The target is a periplasmic heavy metal sensor from Bacteroidota, possibly just one domain of the protein.

Target sequence: MKRLTLIFALVMAVTGIRAQGGPPPDDERAEALRIAFLTNYLSLTPDESKVFWPVYNSMRDEVKVIMESRRDKMERSDFTKMTDEQLKQYLDNYFQSEQQLLDIRKRYAGQFSQVLPMQKVAMLTGAEEAFKRELLRHARDRRDGPPDGADRMPGGRSDGPPPHPGY

Starting binder sequence: MFGLSEEEYKEAMARYREKAYDGLKKWLEEAEMTPEQKAKADELIARYEEVRENGTAEEKYEWFYELSELVQDVIQSLQARAAQ

Folding the sequences together gives this model.
Amino acid sequence: MKRLTLIFALVMAVTGIRAQGGPPPDDERAEALRIAFLTNYLSLTPDESKVFWPVYNSMRDEVKVIMESRRDKMERSDFTKMTDEQLKQYLDNYFQSEQQLLDIRKRYAGQFSQVLPMQKVAMLTGAEEAFKRELLRHARDRRDGPPDGADRMPGGRSDGPPPHPGY
Amino acid sequence: MFGLSEEEYKEAMARYREKAYDGLKKWLEEAEMTPEQKAKADELIARYEEVRENGTAEEKYEWFYELSELVQDVIQSLQARAAQ
Repeated sequence: MKRLTLIFALVMAVTGIRAQGGPPPDDERAEALRIAFLTNYLSLTPDESKVFWPVYNSMRDEVKVIMESRRDKMERSDFTKMTDEQLKQYLDNYFQSEQQLLDIRKRYAGQFSQVLPMQKVAMLTGAEEAFKRELLRHARDRRDGPPDGADRMPGGRSDGPPPHPGY
Repeated sequence: MFGLSEEEYKEAMARYREKAYDGLKKWLEEAEMTPEQKAKADELIARYEEVRENGTAEEKYEWFYELSELVQDVIQSLQARAAQ
């Protein structure tokens, strides 16, 4: 998956750290990347940033709880050894977690609409796909012909954070 | 990595950082900053071209991390003033 490529690049940076000492831990760098990506993608102003980040971090914390619970259940499961009843319960729990994530995103869209213009709230739903599209455009340009580098997409990306689900 | 060599990926990330710089620089120019924050912003902006053209990959990444940390610090200052 293309997201696995971005996660792999982040892991490669961490691997380099363990051998050589130096840069701050990955959690701090991941946060820096997220700030840069969303600031540019949403064209946040400082006034908008001031009120956006508490809401976004609150949503992220709620999503993280659900995703960690899902991961833990998956890691405890051996699908080859579970009965059909156990497998059905696993699926029901998984779909319940999807419903919880949807409910979280809808509630936070309401909260974002109180602090951002509605256009930016809607753009947030496309944040991950926009990031993926940007990376694919770069890759295609390099493969389809002689690069003329200077005319390529302006500006660099920081270690582009994988967008969380738009909200 | 979806057909990208390591070098191709590093170049794509470098270009992303350059685009993010323009947006973050504009953001900082619009923000209310303390004198210490403004001095740091001016230092980072003044170093940008040298780091971009002549910096090692580690130097470019550390420079961008410093920029992002400054933006976080400014956001926190803005929030603290609003809470008064």

Every structure and binding outcome here is a computer prediction rather than a measurement.

We begin with W27V+Q79D. The binder's Trp27, in helix 1, lies against target Thr39, Thr45, Pro46 and Ser49 and hydrogen-bonds to that serine, while its Gln79, in helix 3, hydrogen-bonds to the backbone of target Lys50. The result is a large predicted loss, with no reliable binding arrangement. Valine lacks tryptophan's broad ring and aspartate lacks glutamine's hydrogen-bond donor, so either could be responsible.

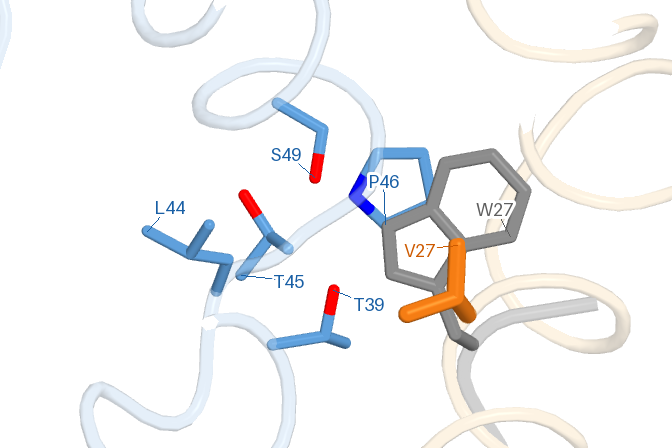
W27V overlaid on the earlier pose near target Thr39, Pro46 and Ser49, with the old side chain gray, the new one orange and target residues blue. The close-ups each come from a single predicted structure, whose polar contacts are dashed; the discussion ignores those that don't recur across predictions.

The starting design remains the baseline for E8Y+E62I. Binder Glu8 has no stable partner on the target, whereas Glu62, in helix 3, forms a salt bridge with target Arg29. This pair is predicted to be damaging. The binder shifts, and neither new residue keeps a contact. Removing the negative charge opposite Arg29 is a plausible cause.

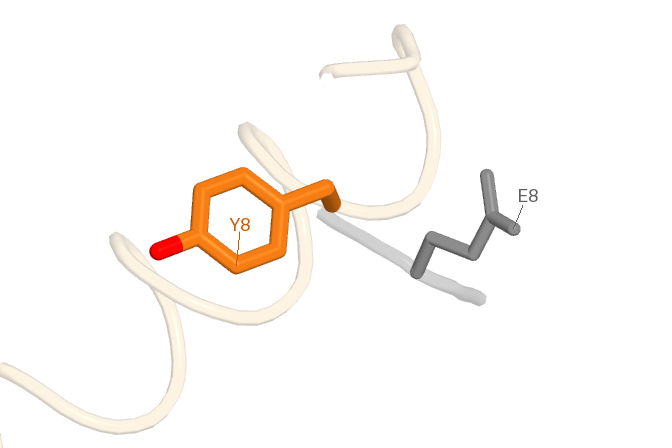
E8Y, with no target residue near enough to draw.

W27N+Y61R replaces the binder's Trp27, on the target patch around Pro46, and its Tyr61, which rests against target Arg29 and Asp159. The predicted loss is large, and no dependable pose emerges. Asparagine can hydrogen-bond but covers far less surface than tryptophan, and arginine might be repelled by Arg29.

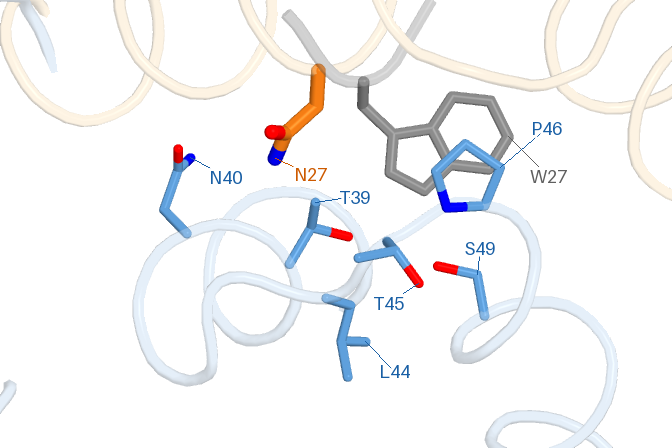
W27N overlaid on the earlier pose near target Thr39, Pro46 and Ser49.

A31T+E62D alters the binder's loop residue Ala31, which touches target Pro46, and shortens the acid paired with target Arg29. It is predicted to be severely damaging. Thr31 still meets Pro46, but Asp62 makes no lasting contact as the binder shifts. Aspartate may be too short for the salt bridge, although the branched threonine could also disturb the loop.

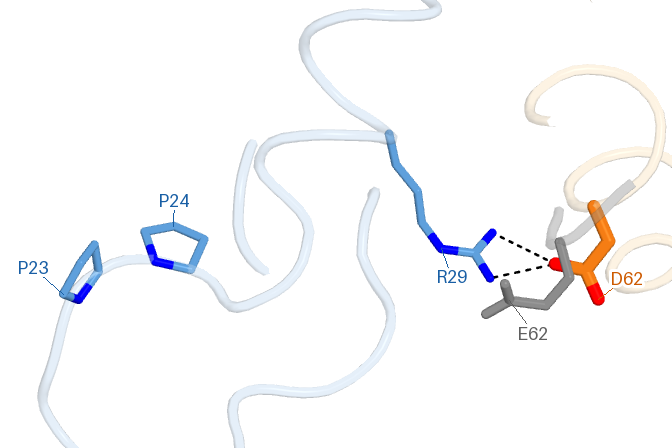
E62D with target Pro23, Pro24 and Arg29.

Y16L+F64M removes two aromatic rings. Binder Tyr16, in helix 1, hydrogen-bonds to the backbone of target Phe37 and lies against Phe37, Phe131 and residues 156–158, while Phe64, in helix 3, touches target Ala36. We get a predicted loss. In the shifted pose neither replacement engages the target, suggesting that hydrophobicity alone cannot stand in for the rings or the tyrosine hydroxyl.

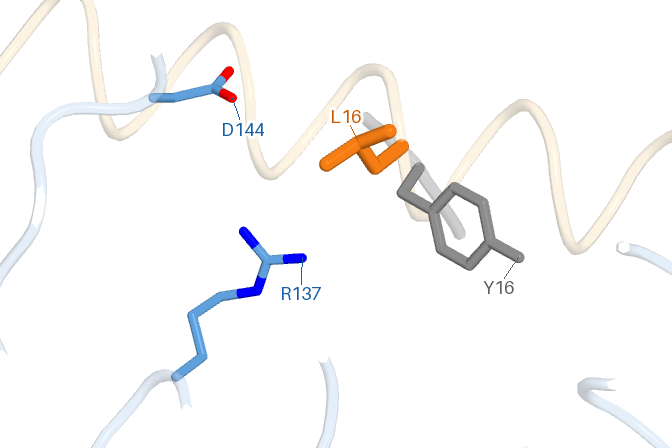
Y16L with target Arg137 and Asp144.

In R17E+A31Y, binder Arg17 gives up its salt bridge to target Asp159, and Ala31, beside target Pro46, becomes much bigger. A large predicted loss follows, without a trustworthy pose. Charge reversal opposite the aspartate and crowding at the proline are both possible explanations.

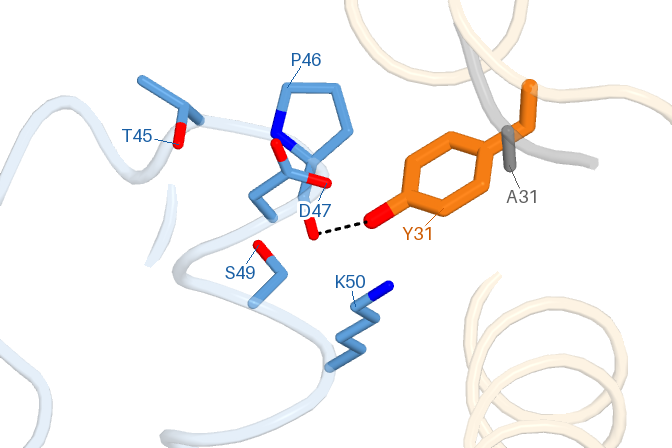
A31Y with target Thr45, Pro46, Asp47, Ser49 and Lys50.

M1W+A31K changes the binder's Met1, which has no consistent target contact, along with Ala31 next to target Pro46. This is predicted to be highly damaging, and the binder finds no convincing position. Threonine, tyrosine and lysine at 31 have each accompanied a large loss, so that site probably needs a small residue, though it was never changed alone.

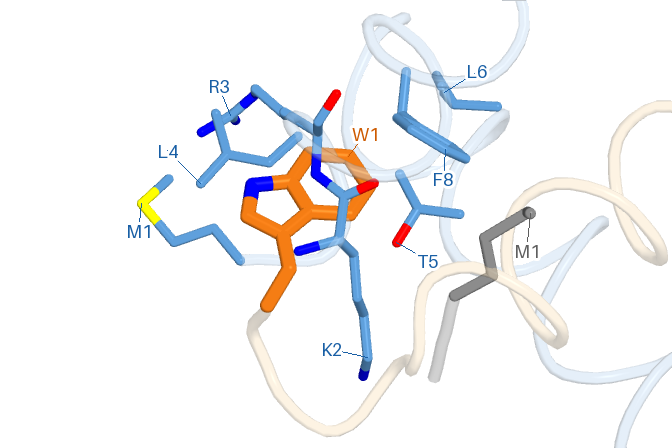
M1W overlaid on the earlier pose near target Met1 to Leu6 and Phe8.

Consider L24Y+F64I. Binder Leu24, in helix 1, sits against target Ala36 and Thr39, and Phe64 also meets Ala36. The pair is predicted to be tolerated, with no real change, so the baseline stays. In a different pose, Tyr24 hydrogen-bonds to the backbone of target Ala36 and touches Asn40, while Ile64 reaches Leu33. The new contacts may simply offset the old.

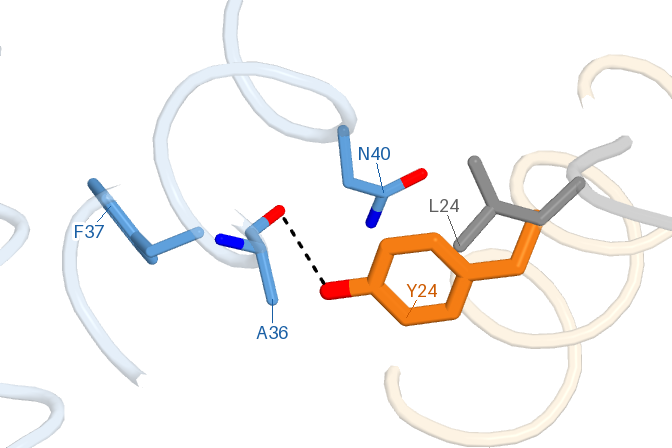
L24Y with target Ala36, Phe37 and Asn40.

K19V+Y61R replaces binder Lys19, a helix 1 residue that forms a salt bridge with target Glu134 and touches Met153, and Tyr61, which lies on target Arg29 and Asp159. Predicted binding is essentially unchanged, and the baseline is kept. Val19 and the binder's Ala12 now meet target His138, perhaps compensating for Arg61 sitting near the like-charged Arg29. Since Arg61 can be accommodated, Trp27 becomes the likelier explanation for the W27N+Y61R result.

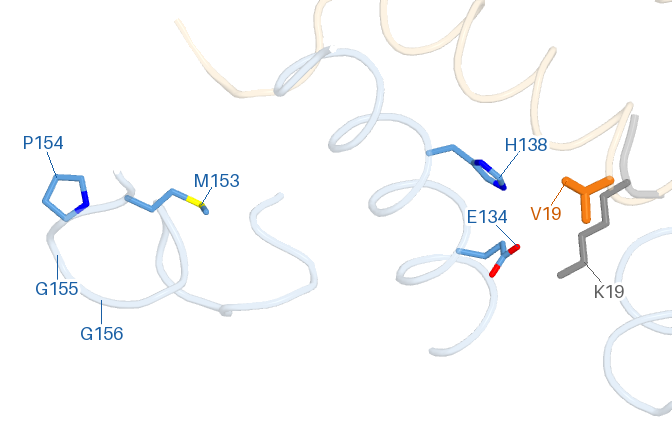
K19V with target Glu134, His138 and Met153.

M13W+K19Q changes binder Met13, a helix 1 residue touching target Asp159, and the Lys19 paired with target Glu134. Here we see a large predicted gain, and the variant becomes the baseline. Trp13 settles against target Leu33, Phe37 and Phe131, Gln19 only grazes the target, and the shift lets binder Tyr16 hydrogen-bond to target Asn40. A large ring on a hydrophobic patch is the likely benefit, though the substitutions were not separated.

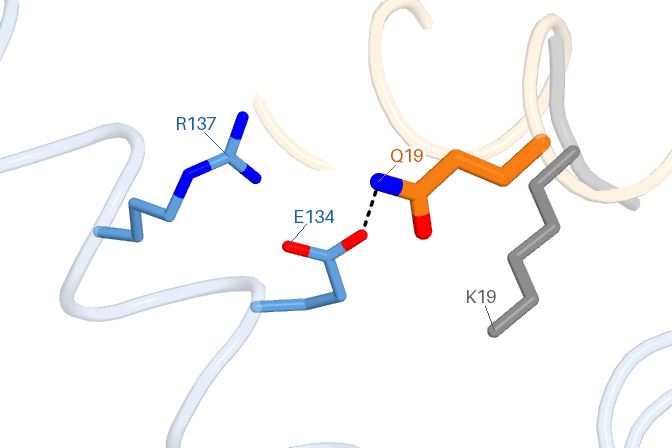
K19Q with target Glu134 and Arg137.

On this baseline, Y65D+A82H alters two helix 3 residues: Tyr65, against target Arg29 and Ala32, and Ala82, against target Lys50. The prediction is a large loss. Asp65 gains a salt bridge to Arg29 and His82 still touches Lys50, but the binder moves and its Trp13 leaves Leu33 and Phe37. The new charge pair apparently cannot repay the lost hydrophobic packing.

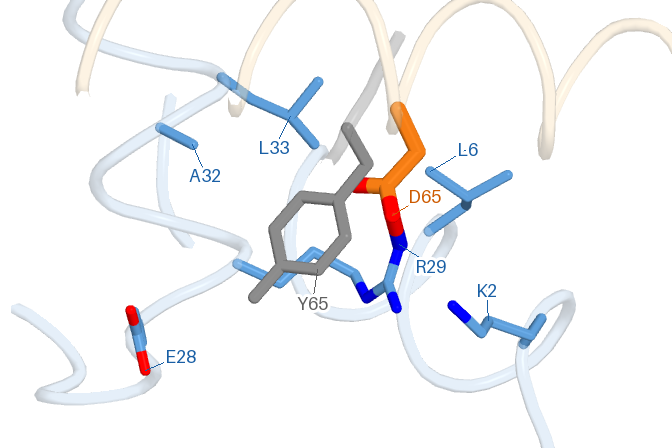
Y65D with target Glu28, Arg29, Ala32 and Leu33.

In M1L+V71L, binder Met1 only brushes target Leu136, and Val71, in helix 3, scarcely reaches target Ile35 and Thr39. The pair is predicted to be advantageous and is carried forward as the baseline. Leu1 remains marginal, but Leu71 fits against target Ala36 and Thr39, and binder Phe64 regains contact with Ala36. Leucine's extra reach probably fills a gap that valine left.

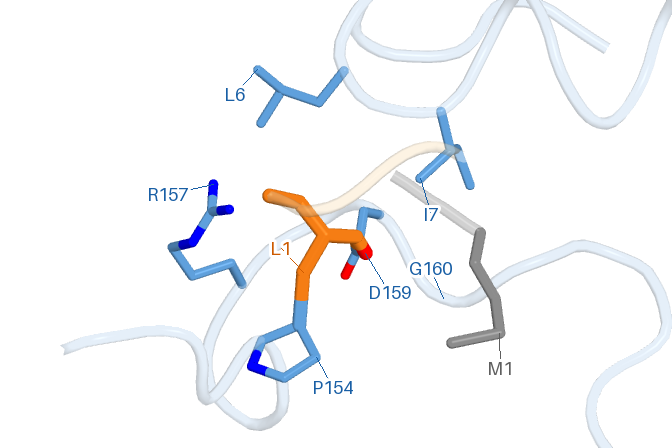
M1L with target Leu6, Ile7, Pro154 and Arg157.

Y61W+Q72L changes binder Tyr61, now only just touching target Arg29 and Leu33, and Gln72, which lies on target Ile35. It brings a predicted loss. Trp61 meets Leu33 and Leu72 keeps Ile35, yet binder Leu4 and Ala12 slip off target Leu136 and Leu135. Other contacts form, including a salt bridge from binder Glu11 to target Arg142, so the contacts give no clear explanation.

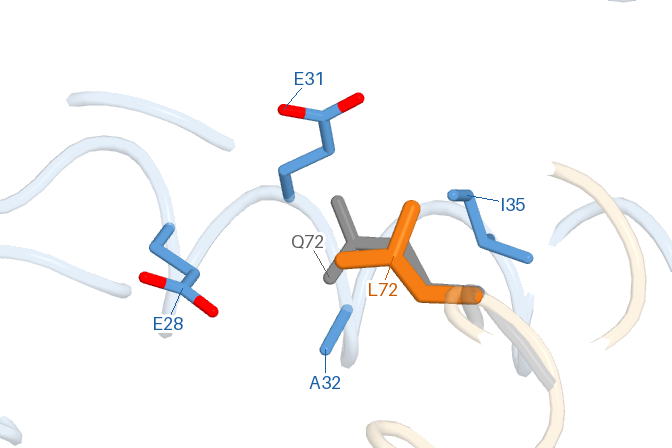
Q72L with target Glu28, Glu31, Ala32 and Ile35.

A20Q+L71V enlarges binder Ala20, which faces target Asn40 from helix 1, and shortens Leu71, on target Ala36 and Thr39. The combination is predicted to be damaging. Gln20 still touches Asn40, but Val71 hardly reaches the target. Binder Trp13 also loses Phe37, and Tyr16 loses its hydrogen bond to Asn40. This supports leucine at 71, although crowding by glutamine may contribute.

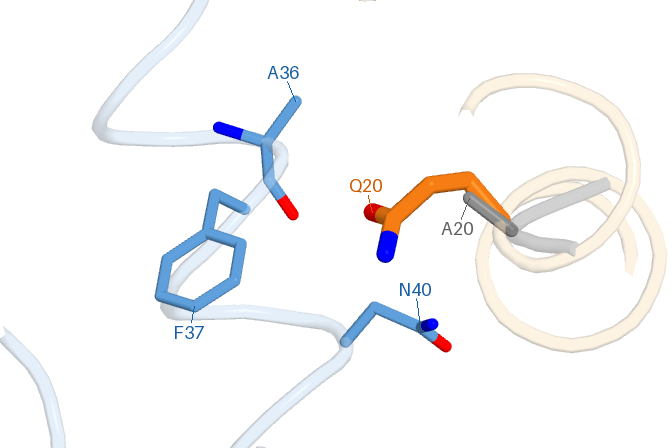
A20Q with target Ala36, Phe37 and Asn40.

D22E+E30N involves two helix 1 residues: Asp22, with no regular target contact, and Glu30, beside target Pro46. The predicted effect is neutral, leaving the baseline in place. Glu22 makes no stable contact either, and Asn30 keeps touching Pro46, so that contact seems not to need a charge.

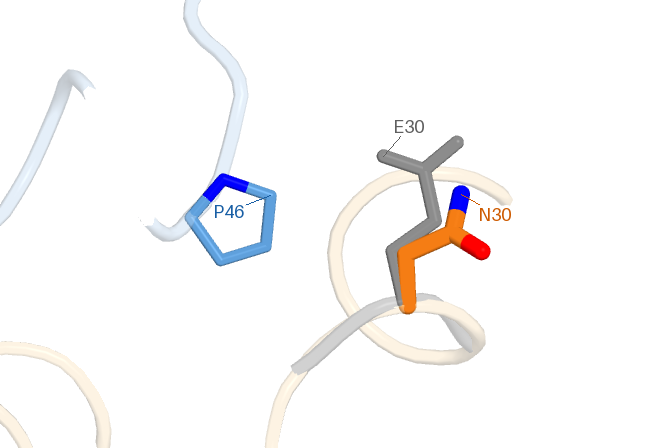
E30N with target Pro46.

W27L+Y61R replaces binder Trp27, still covering target Thr39, Thr45, Pro46 and Ser49, and Tyr61, in slight contact with target Arg29 and Leu33. The variant suffers a large predicted loss and has no reliable pose. Arg61 was tolerated on an earlier baseline, which points to position 27: even hydrophobic leucine seems unable to replace the ring and its hydrogen bond.

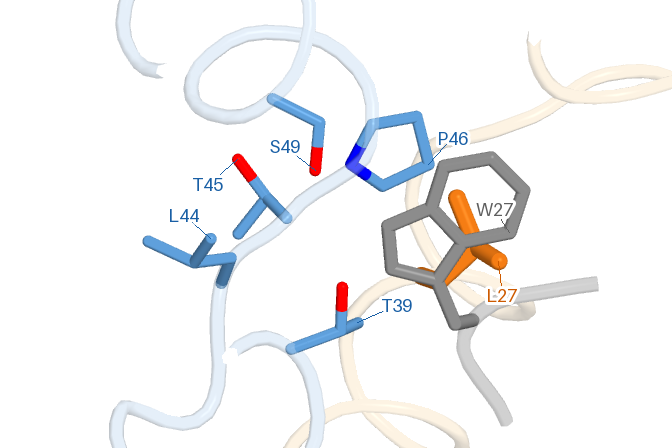
W27L overlaid on the earlier pose near target Thr39, Pro46 and Ser49.

A12H+L71M changes binder Ala12, against target Leu135, and Leu71, against target Ala36 and Thr39. The outcome is a predicted loss. Met71 keeps both partners and His12 adds target Glu134, but binder Leu4, Trp13 and Tyr16 lose Leu136, Leu135 and Glu134, respectively. The bulkier histidine may push helix 1 off this surface, though methionine's flexibility could also matter.

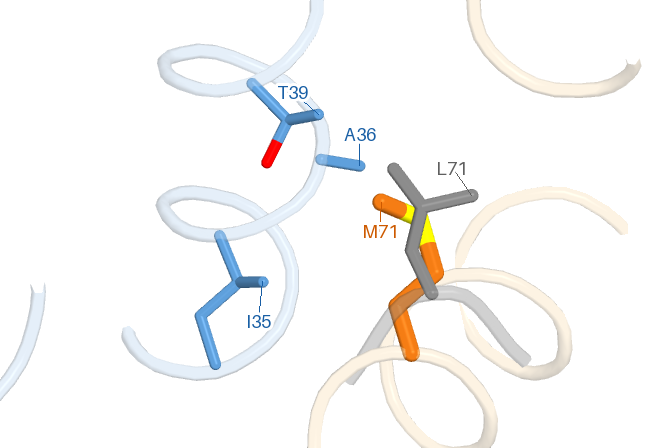
L71M with target Ile35, Ala36 and Thr39.

The best design overall carries M1L+M13W+K19Q+V71L. It has a confidently modelled interface and shows a large predicted gain over the start.

Final binder sequence: LFGLSEEEYKEAWARYREQAYDGLKKWLEEAEMTPEQKAKADELIARYEEVRENGTAEEKYEWFYELSELLQDVIQSLQARAAQ

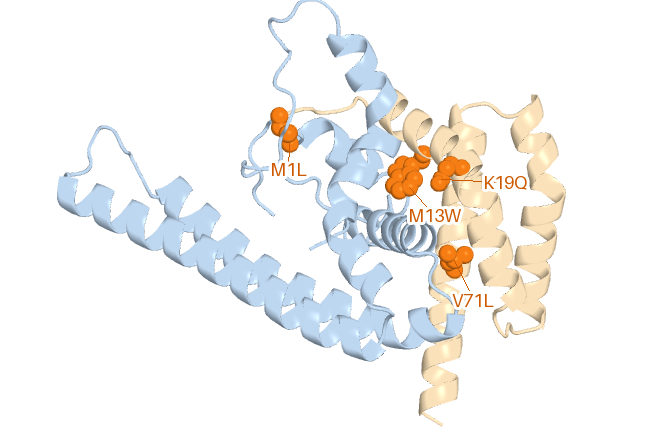
The final complex, with the target pale blue, the binder pale orange and the side chains that differ from the start as orange spheres.

So what does this target want? With the caution that substitutions always came in pairs, the predictions favor three aromatic anchors on the binder's helix 1. Trp13 covers target Leu33, Phe37, Phe131 and Leu135. Tyr16 packs beside it and hydrogen-bonds to the Phe37 backbone and Asn40. Trp27 spans the patch around target Pro46 and hydrogen-bonds to Ser49.

On helix 3, they favor leucine at 71 against target Ala36 and Thr39, a full-length glutamate at 62 opposite Arg29, and tyrosine at 65. Binder Ile75, Leu78 and Gln79 extend the interface over target Ser49, Lys50 and Trp53. Positions 19, 22 and 30 appear more forgiving.

The predictions argue against shrinking the aromatic anchors, enlarging the binder's alanines at 12, 20 and especially 31, or trading hydrophobic packing for an extra salt bridge.